The target is an Asp23/Gls24 family envelope stress response protein from Pseudarthrobacter.

Target sequence: MTEALVPQPGRTQVPAGLAAQLQEAVLAVDGVSATYPARPLRQVMAAVAKEPVPHIDVVPSDDGLRVTARIGVAADNGPDVARSVAGAIRSHLAPQPVQVHVVIVTMAPSGNG

Starting minibinder sequence: GLLARARVRRGGITRDFELHRIVEGGRTRYLLIERRIDLSLEDIIEIPVANEAEAFRLFRQAQ

Here is the predicted structure of the unmutated complex.
Amino acid sequence: MTEALVPQPGRTQVPAGLAAQLQEAVLAVDGVSATYPARPLRQVMAAVAKEPVPHIDVVPSDDGLRVTARIGVAADNGPDVARSVAGAIRSHLAPQPVQVHVVIVTMAPSGNG
Amino acid sequence: GLLARARVRRGGITRDFELHRIVEGGRTRYLLIERRIDLSLEDIIEIPVANEAEAFRLFRQAQ
């Protein structure tokens, strides 16, 4: 039963698969070593139920979308990496209005912390 | 508590940095927040830091 695969008419909607696409885009940014679930306990439950949930959180807001990415960084300039992640998310969604929230969960210099 | 704040404007983009010291349950940690404002859109970057010296180093480096 897959009723949720068809977008419903309405004011705000999140396309199916967008969070997974964003997760791929985030992981492709130089210096990103990992993504982390927005809700770690829910992610464990989803895996047990054979319903994988992407790590990137995408929710509608009054003016567009709000995207949250929790990342691990392995680079000498962690803030640069986070900024690049925000840019990648914004570019993927353009011209859709979006607020992007990037949280660095782990940060190490280029492998030799 | 807010330890430092800076605002940098470059090419029509405003980047606002805040460095916070947070004391919870007898533990002290530091949080660097960058807000990037381009037109009406805002990106927020949060970076937790374990010690004050590193927090100020990152605060300066990010700018």
């Amino acid at each position: 039963m897959t009723e949720a695969l068809v977008p419903q008419p309405g004011r705000t909607q999140v396309p199916a698969g967008l969070a997974a696409q964003l997760q791929e885009a985030v992981l492709a940014v130089d210096g990103v070593s990992a993504t982390y679930p927005a809700r770690p306990l829910r992610q464990v439950m989803a895996a047990v139920a054979k319903e994988p949930v992407p790590h990137i959180d995408v929710v509608p807001s009054d003016d567009g979308l709000r995207v949250t990415a929790r990342i691990g960084v392995a680079a000498d300039n962690g803030p640069d990496v986070a900024r690049s992640v925000a840019g990648a998310i914004r570019s993927h969604l353009a011209p859709q209005p979006v607020q992007v929230h990037v949280v660095i969960v782990t940060m190490a210099p280029s492998g030799n912390g | 508590g807010l330890l430092a704040r800076a605002r940098v404007r470059r090419g029509g983009i405003t980047r606002d940095f805040e460095l916070h010291r947070i004391v919870e349950g007898g533990r002290t940690r530091y949080l660097l927040i960058e807000r990037r404002i381009d037109l009406s859109l805002e990106d927020i970057i949060e970076i937790p830091v374990a010690n004050e010296a590193e927090a100020f180093r990152l605060f300066r480096q990010a700018q």

None of these binders was made or assayed, so every structure and every effect on binding is a prediction.

## Candidate 1: D43Q, I45M, I47Y

All three edits fall on the binder's fourth strand. Asp43 forms a salt bridge with target Arg90, Ile45 rests on target Ala82 and Arg83, and Ile47 lies against target Pro79, Ile104 and Met107.

The combination is predicted to weaken binding severely, and the starting design remains the incumbent. The model cannot place this binder reliably, so there are no new contacts to show which edit is responsible.

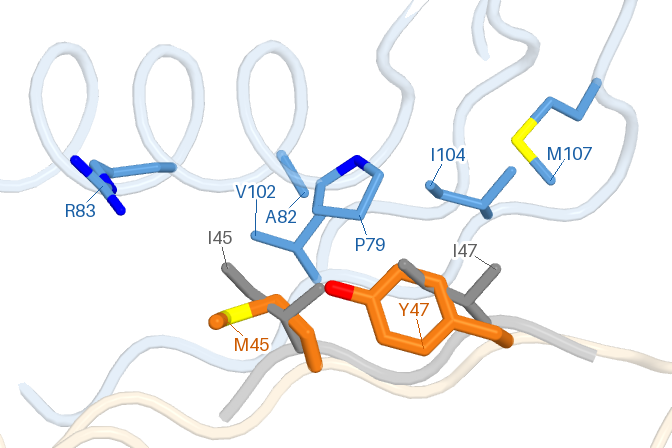
Binder edits I47Y and I45M near target Pro79, Ala82, Arg83 and Ile104, with old side chains gray, new ones orange and target residues blue. These views use one predicted model apiece and draw its polar contacts as dashes; the text counts only contacts that most of the models share.

## Candidate 2: L31V

This edit shortens Leu31, a residue on the binder's third strand with no lasting target contact. By the model, the candidate is less likely to bind. Valine does not engage the target either, so the contacts offer no explanation, though the binder's own packing may suffer.

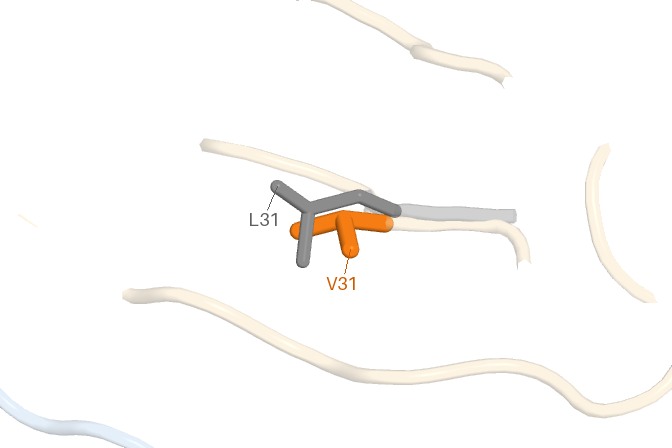
Binder edit L31V, with no target residue near enough to draw.

## Candidate 3: E34W, I44N, I47D, P48W

Binder Glu34, on the third strand, forms a salt bridge with target Arg83. On the fourth, Ile44 pairs its backbone with target Val100 and Val102, Ile47 covers the patch around target Pro79, and Pro48 grazes target Ile104.

Together the edits are expected to hurt. Binder Trp34 trades the salt bridge for contact with target Pro79 and Ile104, while Asp47 retains only target Ile104. Binder Asn44 and Trp48 behave much like their predecessors. Losing an ion pair and putting a carboxylate on a nonpolar surface are both plausible costs.

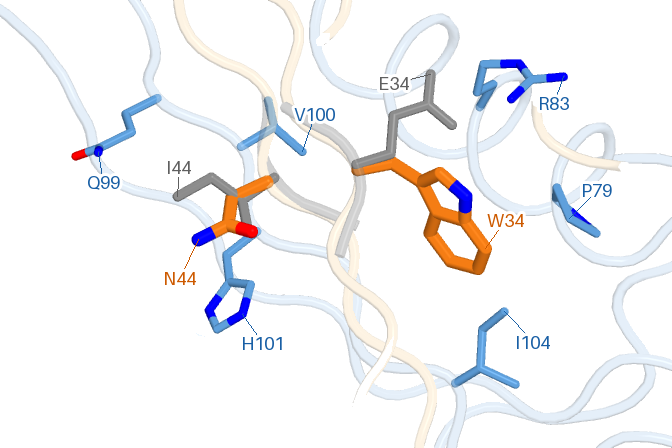
Binder edits I44N and E34W, with target Pro79, Arg83, Val100, His101 and Ile104.

## Candidate 4: I47L

Binder Ile47, which touches target Pro79, Ile104 and Met107, becomes its isomer. The edit is predicted to weaken binding. Leucine still reaches target Ile104 and Met107 but loses Pro79. Since the two side chains are similarly hydrophobic, shape probably matters here.

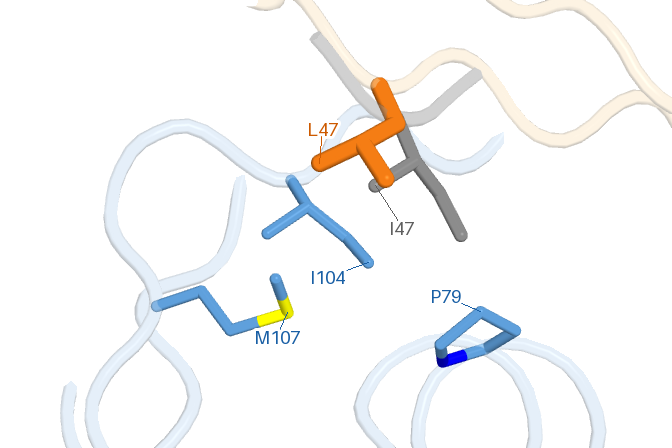
Binder edit I47L beside target Pro79, Ile104 and Met107.

## Candidate 5: E34H

Histidine replaces binder Glu34, the salt-bridge partner of target Arg83. The model finds this candidate less likely to bind. The ring still lies against the arginine, but the salt bridge is gone, and binder Leu41 loses its contact with target Arg90. A mostly neutral histidine appears to be a poor substitute for a negative charge.

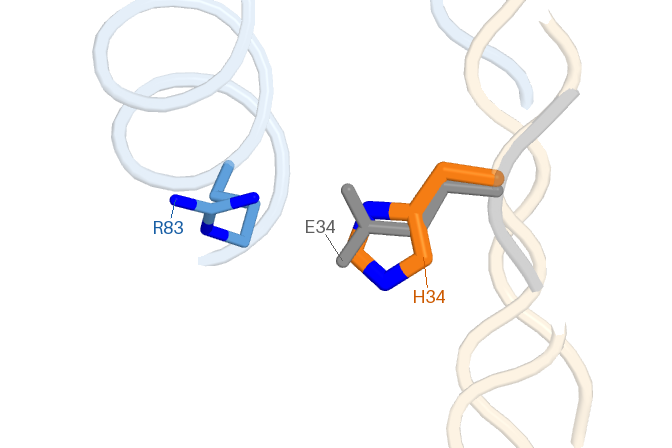
Binder edit E34H next to target Arg83.

## Candidate 6: D43I, I45L, E46F, Q61L

In the incumbent, Asp43 engages target Arg90, and Ile45 sits on target Ala82 and Arg83. Binder Glu46 hydrogen-bonds to target His101 and pairs its backbone with target Val102 and Ile104, while Gln61, on the binder's helix, touches target Asn77.

These edits are expected to hurt. The binder shifts, bringing Ile43 onto target Ala82 and Arg83, and Leu45 onto target Pro79 and Ile104. Binder Phe46 keeps only target Val103, and Leu61 stays by target Asn77. Much of the backbone pairing disappears along with the salt bridge to target Arg90, and the new hydrophobic contacts apparently cannot compensate.

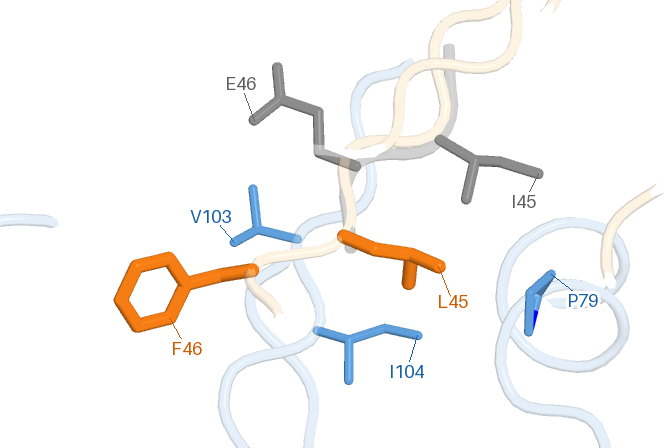
Binder edits E46F and I45L near target Pro79, Val103 and Ile104, with the old binder superposed on the new pose.

## Candidate 7: S40P, L41I, D43N

In the loop before the binder's fourth strand, Ser40 makes no stable target contact and Leu41 touches target Arg90 and Pro97. Just beyond, binder Asp43 pairs with that same arginine.

The set is predicted to strengthen binding, and this candidate becomes the incumbent. Binder Ile41 meets target Asp63, Pro97, Val98 and Gln99, and a backbone hydrogen bond links it to target Arg90. Binder Asn43 holds that arginine by a hydrogen bond in place of the salt bridge. The new proline stays off the target but may stiffen the loop in a useful shape.

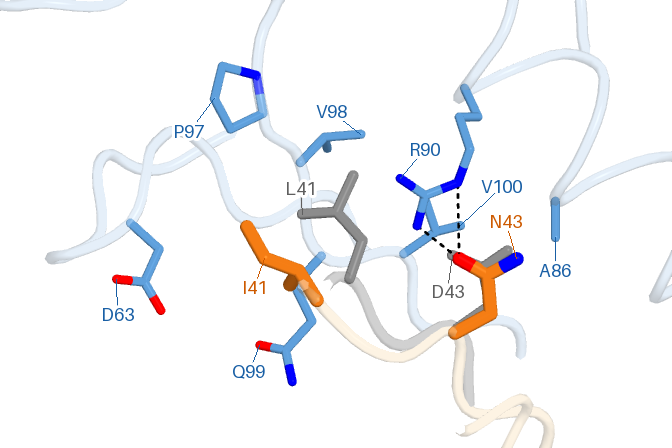
Binder edits L41I and D43N among target Asp63, Arg90, Pro97, Val98 and Gln99.

## Candidate 8: I44N, E46R, I47P

Binder Ile44 and Glu46 supply the backbone pairing with target Val100, Val102 and Ile104, and binder Ile47 leans on target Pro79 and Ile104. With all three replaced, the design is far less likely to bind, by the model. No trustworthy pose emerges. Proline may distort the pairing strand, and the neighboring charge reversal could add to the damage, but their effects cannot be separated.

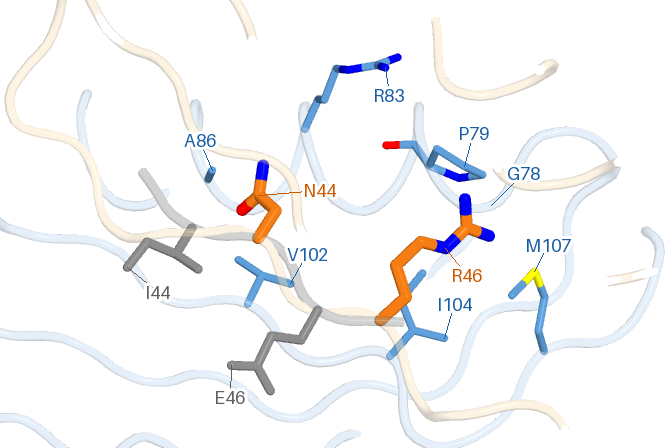
Binder edits I44N and E46R, with the variant overlaid on the earlier pose and target Pro79, Arg83, Val102 and Ile104 drawn.

## Candidate 9: N43D

Binder Asn43, hydrogen-bonded to target Arg90, reverts to aspartate. This is expected to help, and the edit is carried forward. The salt bridge returns, as does contact with target Val100. The two side chains are nearly the same size, so charge is the likely reason. Candidate 7 therefore probably owes its gain to the loop edits, in spite of D43N.

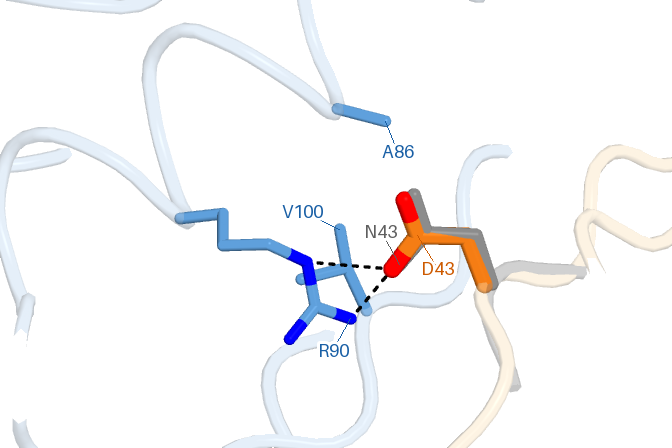
Binder edit N43D with target Ala86, Arg90 and Val100.

## Candidate 10: L2Q, F17L, I41L, E42P

Leu2, on the binder's first strand, has no regular target contact, and Phe17, on the second, only brushes target Arg83. In the binder's loop, Ile41 lies against target Asp63 and Pro97 through Gln99, while Glu42 skims target Arg90, Gln99 and Val100.

By the model, this candidate is more likely to bind, and it takes over as the incumbent. Binder Leu41 reproduces the isoleucine's contacts, Pro42 hardly meets the target, and Gln2 and Leu17 stay clear. No new contact explains the gain, although a second proline might further restrain the loop.

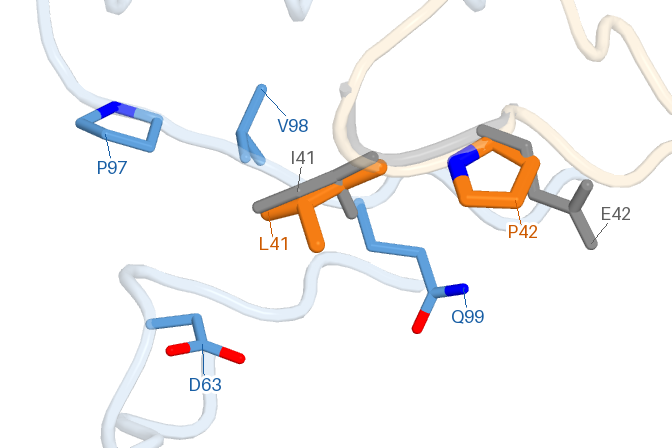
Binder edits I41L and E42P beside target Asp63, Pro97, Val98 and Gln99.

## Candidate 11: E34V, L39E, Q61Y

Binder Glu34 pairs with target Arg83, and loop residue Leu39 rests on target Arg90. Binder Gln61 touches target Asn77 and hydrogen-bonds to the backbone of target Asp76.

The edits are predicted to weaken binding sharply. Binder Glu39 gains a salt bridge to target Arg90, but Val34 cannot form one with target Arg83. Binder Tyr61 exchanges the bond to target Asp76 for a backbone hydrogen bond with Asn77, and binder Glu46 lets go of target His101. These scattered losses seem to outweigh the new ion pair.

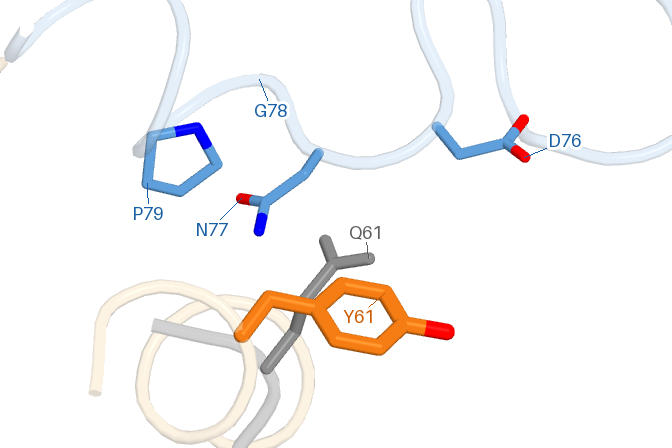
Binder edit Q61Y near target Asp76, Asn77, Gly78 and Pro79.

## Candidate 12: Q61A

Here binder Gln61 alone is edited, removing the amide that reaches target Asp76 and Asn77. The truncation is expected to hurt. Alanine makes no persistent target contact, which suggests that glutamine's length and hydrogen bond help fasten the helix to this target loop.

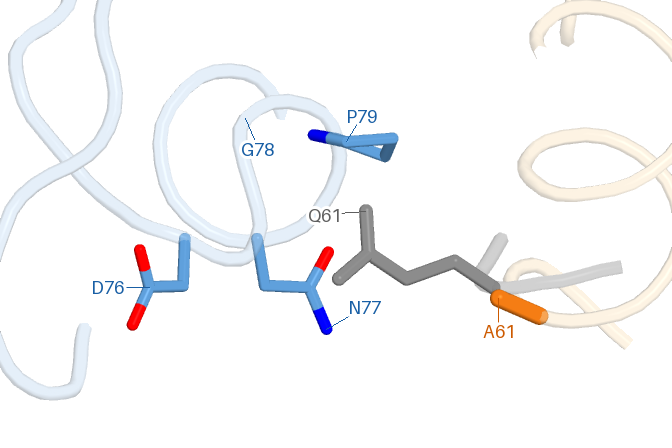
Binder edit Q61A opposite target Asp76, Asn77, Gly78 and Pro79.

## Candidate 13: L41R, D43N, E46K, A62S

Binder Leu41 sits by target Asp63 and Pro97 through Gln99, Asp43 pairs with target Arg90, and Glu46 bonds to target His101. On the binder's helix, Ala62 touches target Pro79 and has a backbone hydrogen bond to target Arg83.

The result is less likely to bind, by the model. Binder Arg41 adds a salt bridge to target Asp63 and a hydrogen bond to target Ser61. However, binder Asn43 gives up its salt bridge, Lys46 keeps only its backbone pairing, and Ser62 scarcely reaches the target. Given candidate 9, D43N probably accounts for some of the loss.

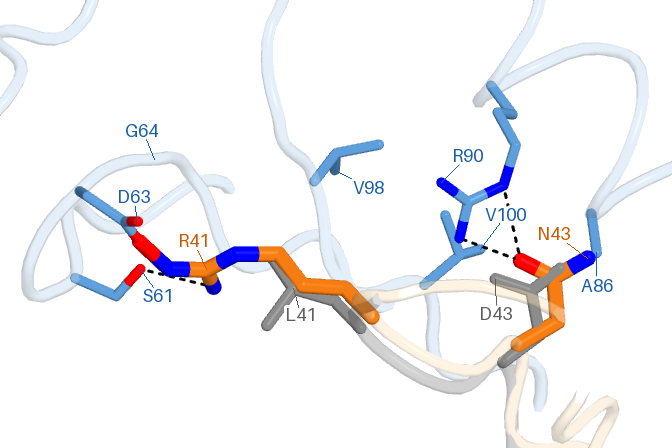
Binder edits L41R and D43N with target Ser61, Asp63, Ala86 and Arg90.

## Candidate 14: G26S, I47F, A50K, N51K

Binder Ile47 contacts target Pro79 and Ile104, whereas Gly26, Ala50 and Asn51 occupy binder loops that do not engage the target. Predicted binding is essentially unchanged, and the incumbent stays. Binder Phe47 keeps both contacts and adds target Gly78 and Ala82. The site seems to have room for a ring, though the wider contact brings no net gain alongside these loop edits.

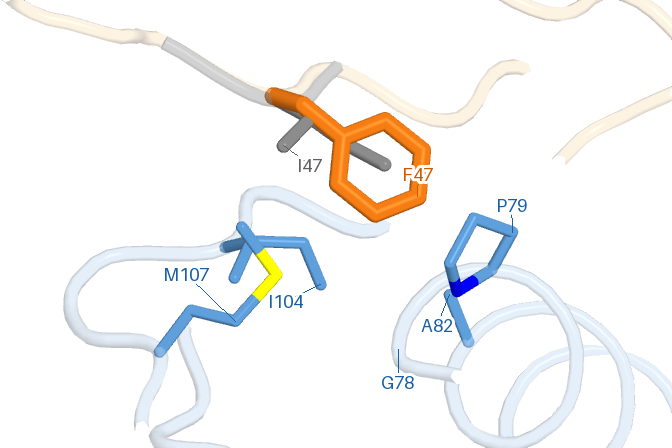
Binder edit I47F against target Gly78, Pro79, Ala82, Ile104 and Met107.

## Candidate 15: E34V, I47V, A62T

These edits replace binder Glu34, the partner of target Arg83, and binder Ile47 and Ala62, which both touch target Pro79. They are predicted to weaken binding. Binder Val47 still covers target Pro79 and Ile104 and adds Met107, but binder Val34 leaves the interface and Thr62 makes only glancing contact. Binder Gln61 also loses its bond to target Asp76. The missing salt bridge and a loosened helix contact are reasonable suspects.

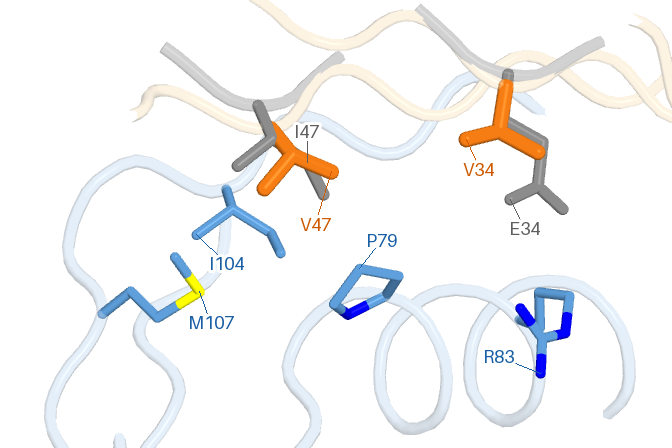
Binder edits I47V and E34V with target Pro79, Arg83, Ile104 and Met107.

## Candidate 16: Q2L, T14I, L17Y, I47Q

Gln2, Thr14 and Leu17, on the binder's first two strands, have no sustained target contact, while binder Ile47 rests on target Pro79 and Ile104. The four edits are expected to hurt, so the incumbent stands. Binder Tyr17 just brushes target Arg83. Binder Gln47 reaches target Pro79, Ile104 and Met107, but binder Leu58 loses its hold on target Pro79 and Met107. A polar amide may disturb this hydrophobic cluster, though that edit is not tested alone.

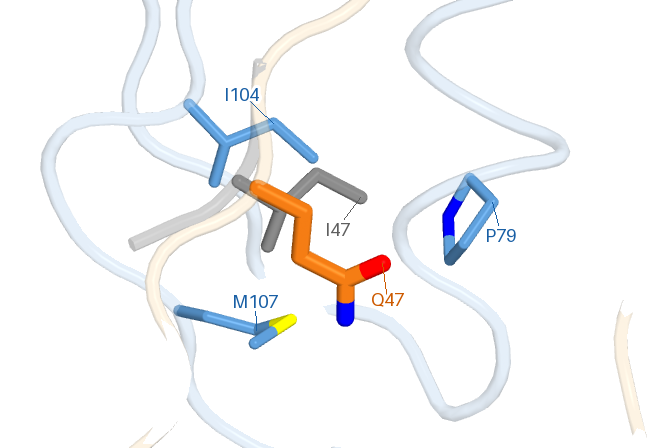
Binder edit I47Q beside target Pro79, Ile104 and Met107.

## The resulting design

The best design overall is candidate 10: GQLARARVRRGGITRDLELHRIVEGGRTRYLLIERRIDLPLPDIIEIPVANEAEAFRLFRQAQ

By the model, it is far more likely to bind than the starting design, and its interface is confidently predicted. It carries L2Q, F17L, S40P and E42P, with binder Leu41 and Asp43 restored. None of the four changed residues makes substantial target contact, so the benefit is probably indirect, perhaps from a loop that seats Leu41 more fully.

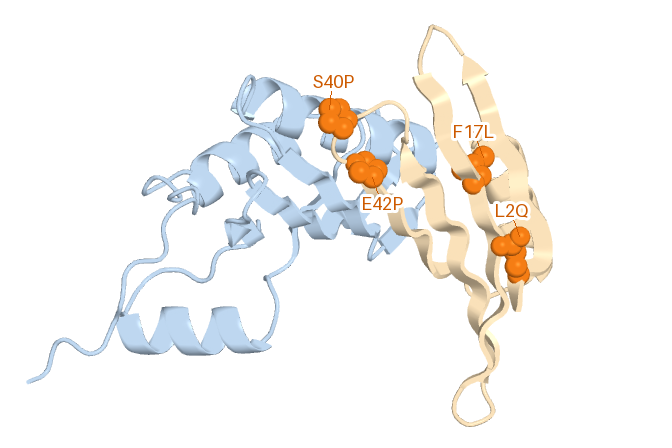
The whole final complex, with the target pale blue, the binder pale orange and side chains that differ from the start as orange spheres.

## What this target wants

The predictions favor a binder strand that pairs, through the backbones of Ile44 and Glu46, with target Val100, Val102 and Ile104. They also favor an acidic partner for each nearby arginine: binder Glu34 for target Arg83, and binder Asp43 for target Arg90. Single edits support both, as well as binder Gln61 against target Asp76 and Asn77.

Around target Pro79 and Ile104, the preferred surface is nonpolar and closely fitted. Isoleucine suits binder position 47 better than leucine, and phenylalanine appears tolerated, with binder Ile45, Leu58 and Ala62 completing the packing. At binder position 41, leucine or isoleucine fits against target Pro97 through Gln99 in a proline-containing loop.

The predictions argue against neutralizing Glu34 or Asp43, trimming Gln61, or assuming that a binder residue outside the interface, such as Leu31, is free to change. Polar residues and proline at binder position 47 also fare poorly, though they appear only in combined edits. Candidates that gain a new salt bridge while giving up an established one are expected to bind less well.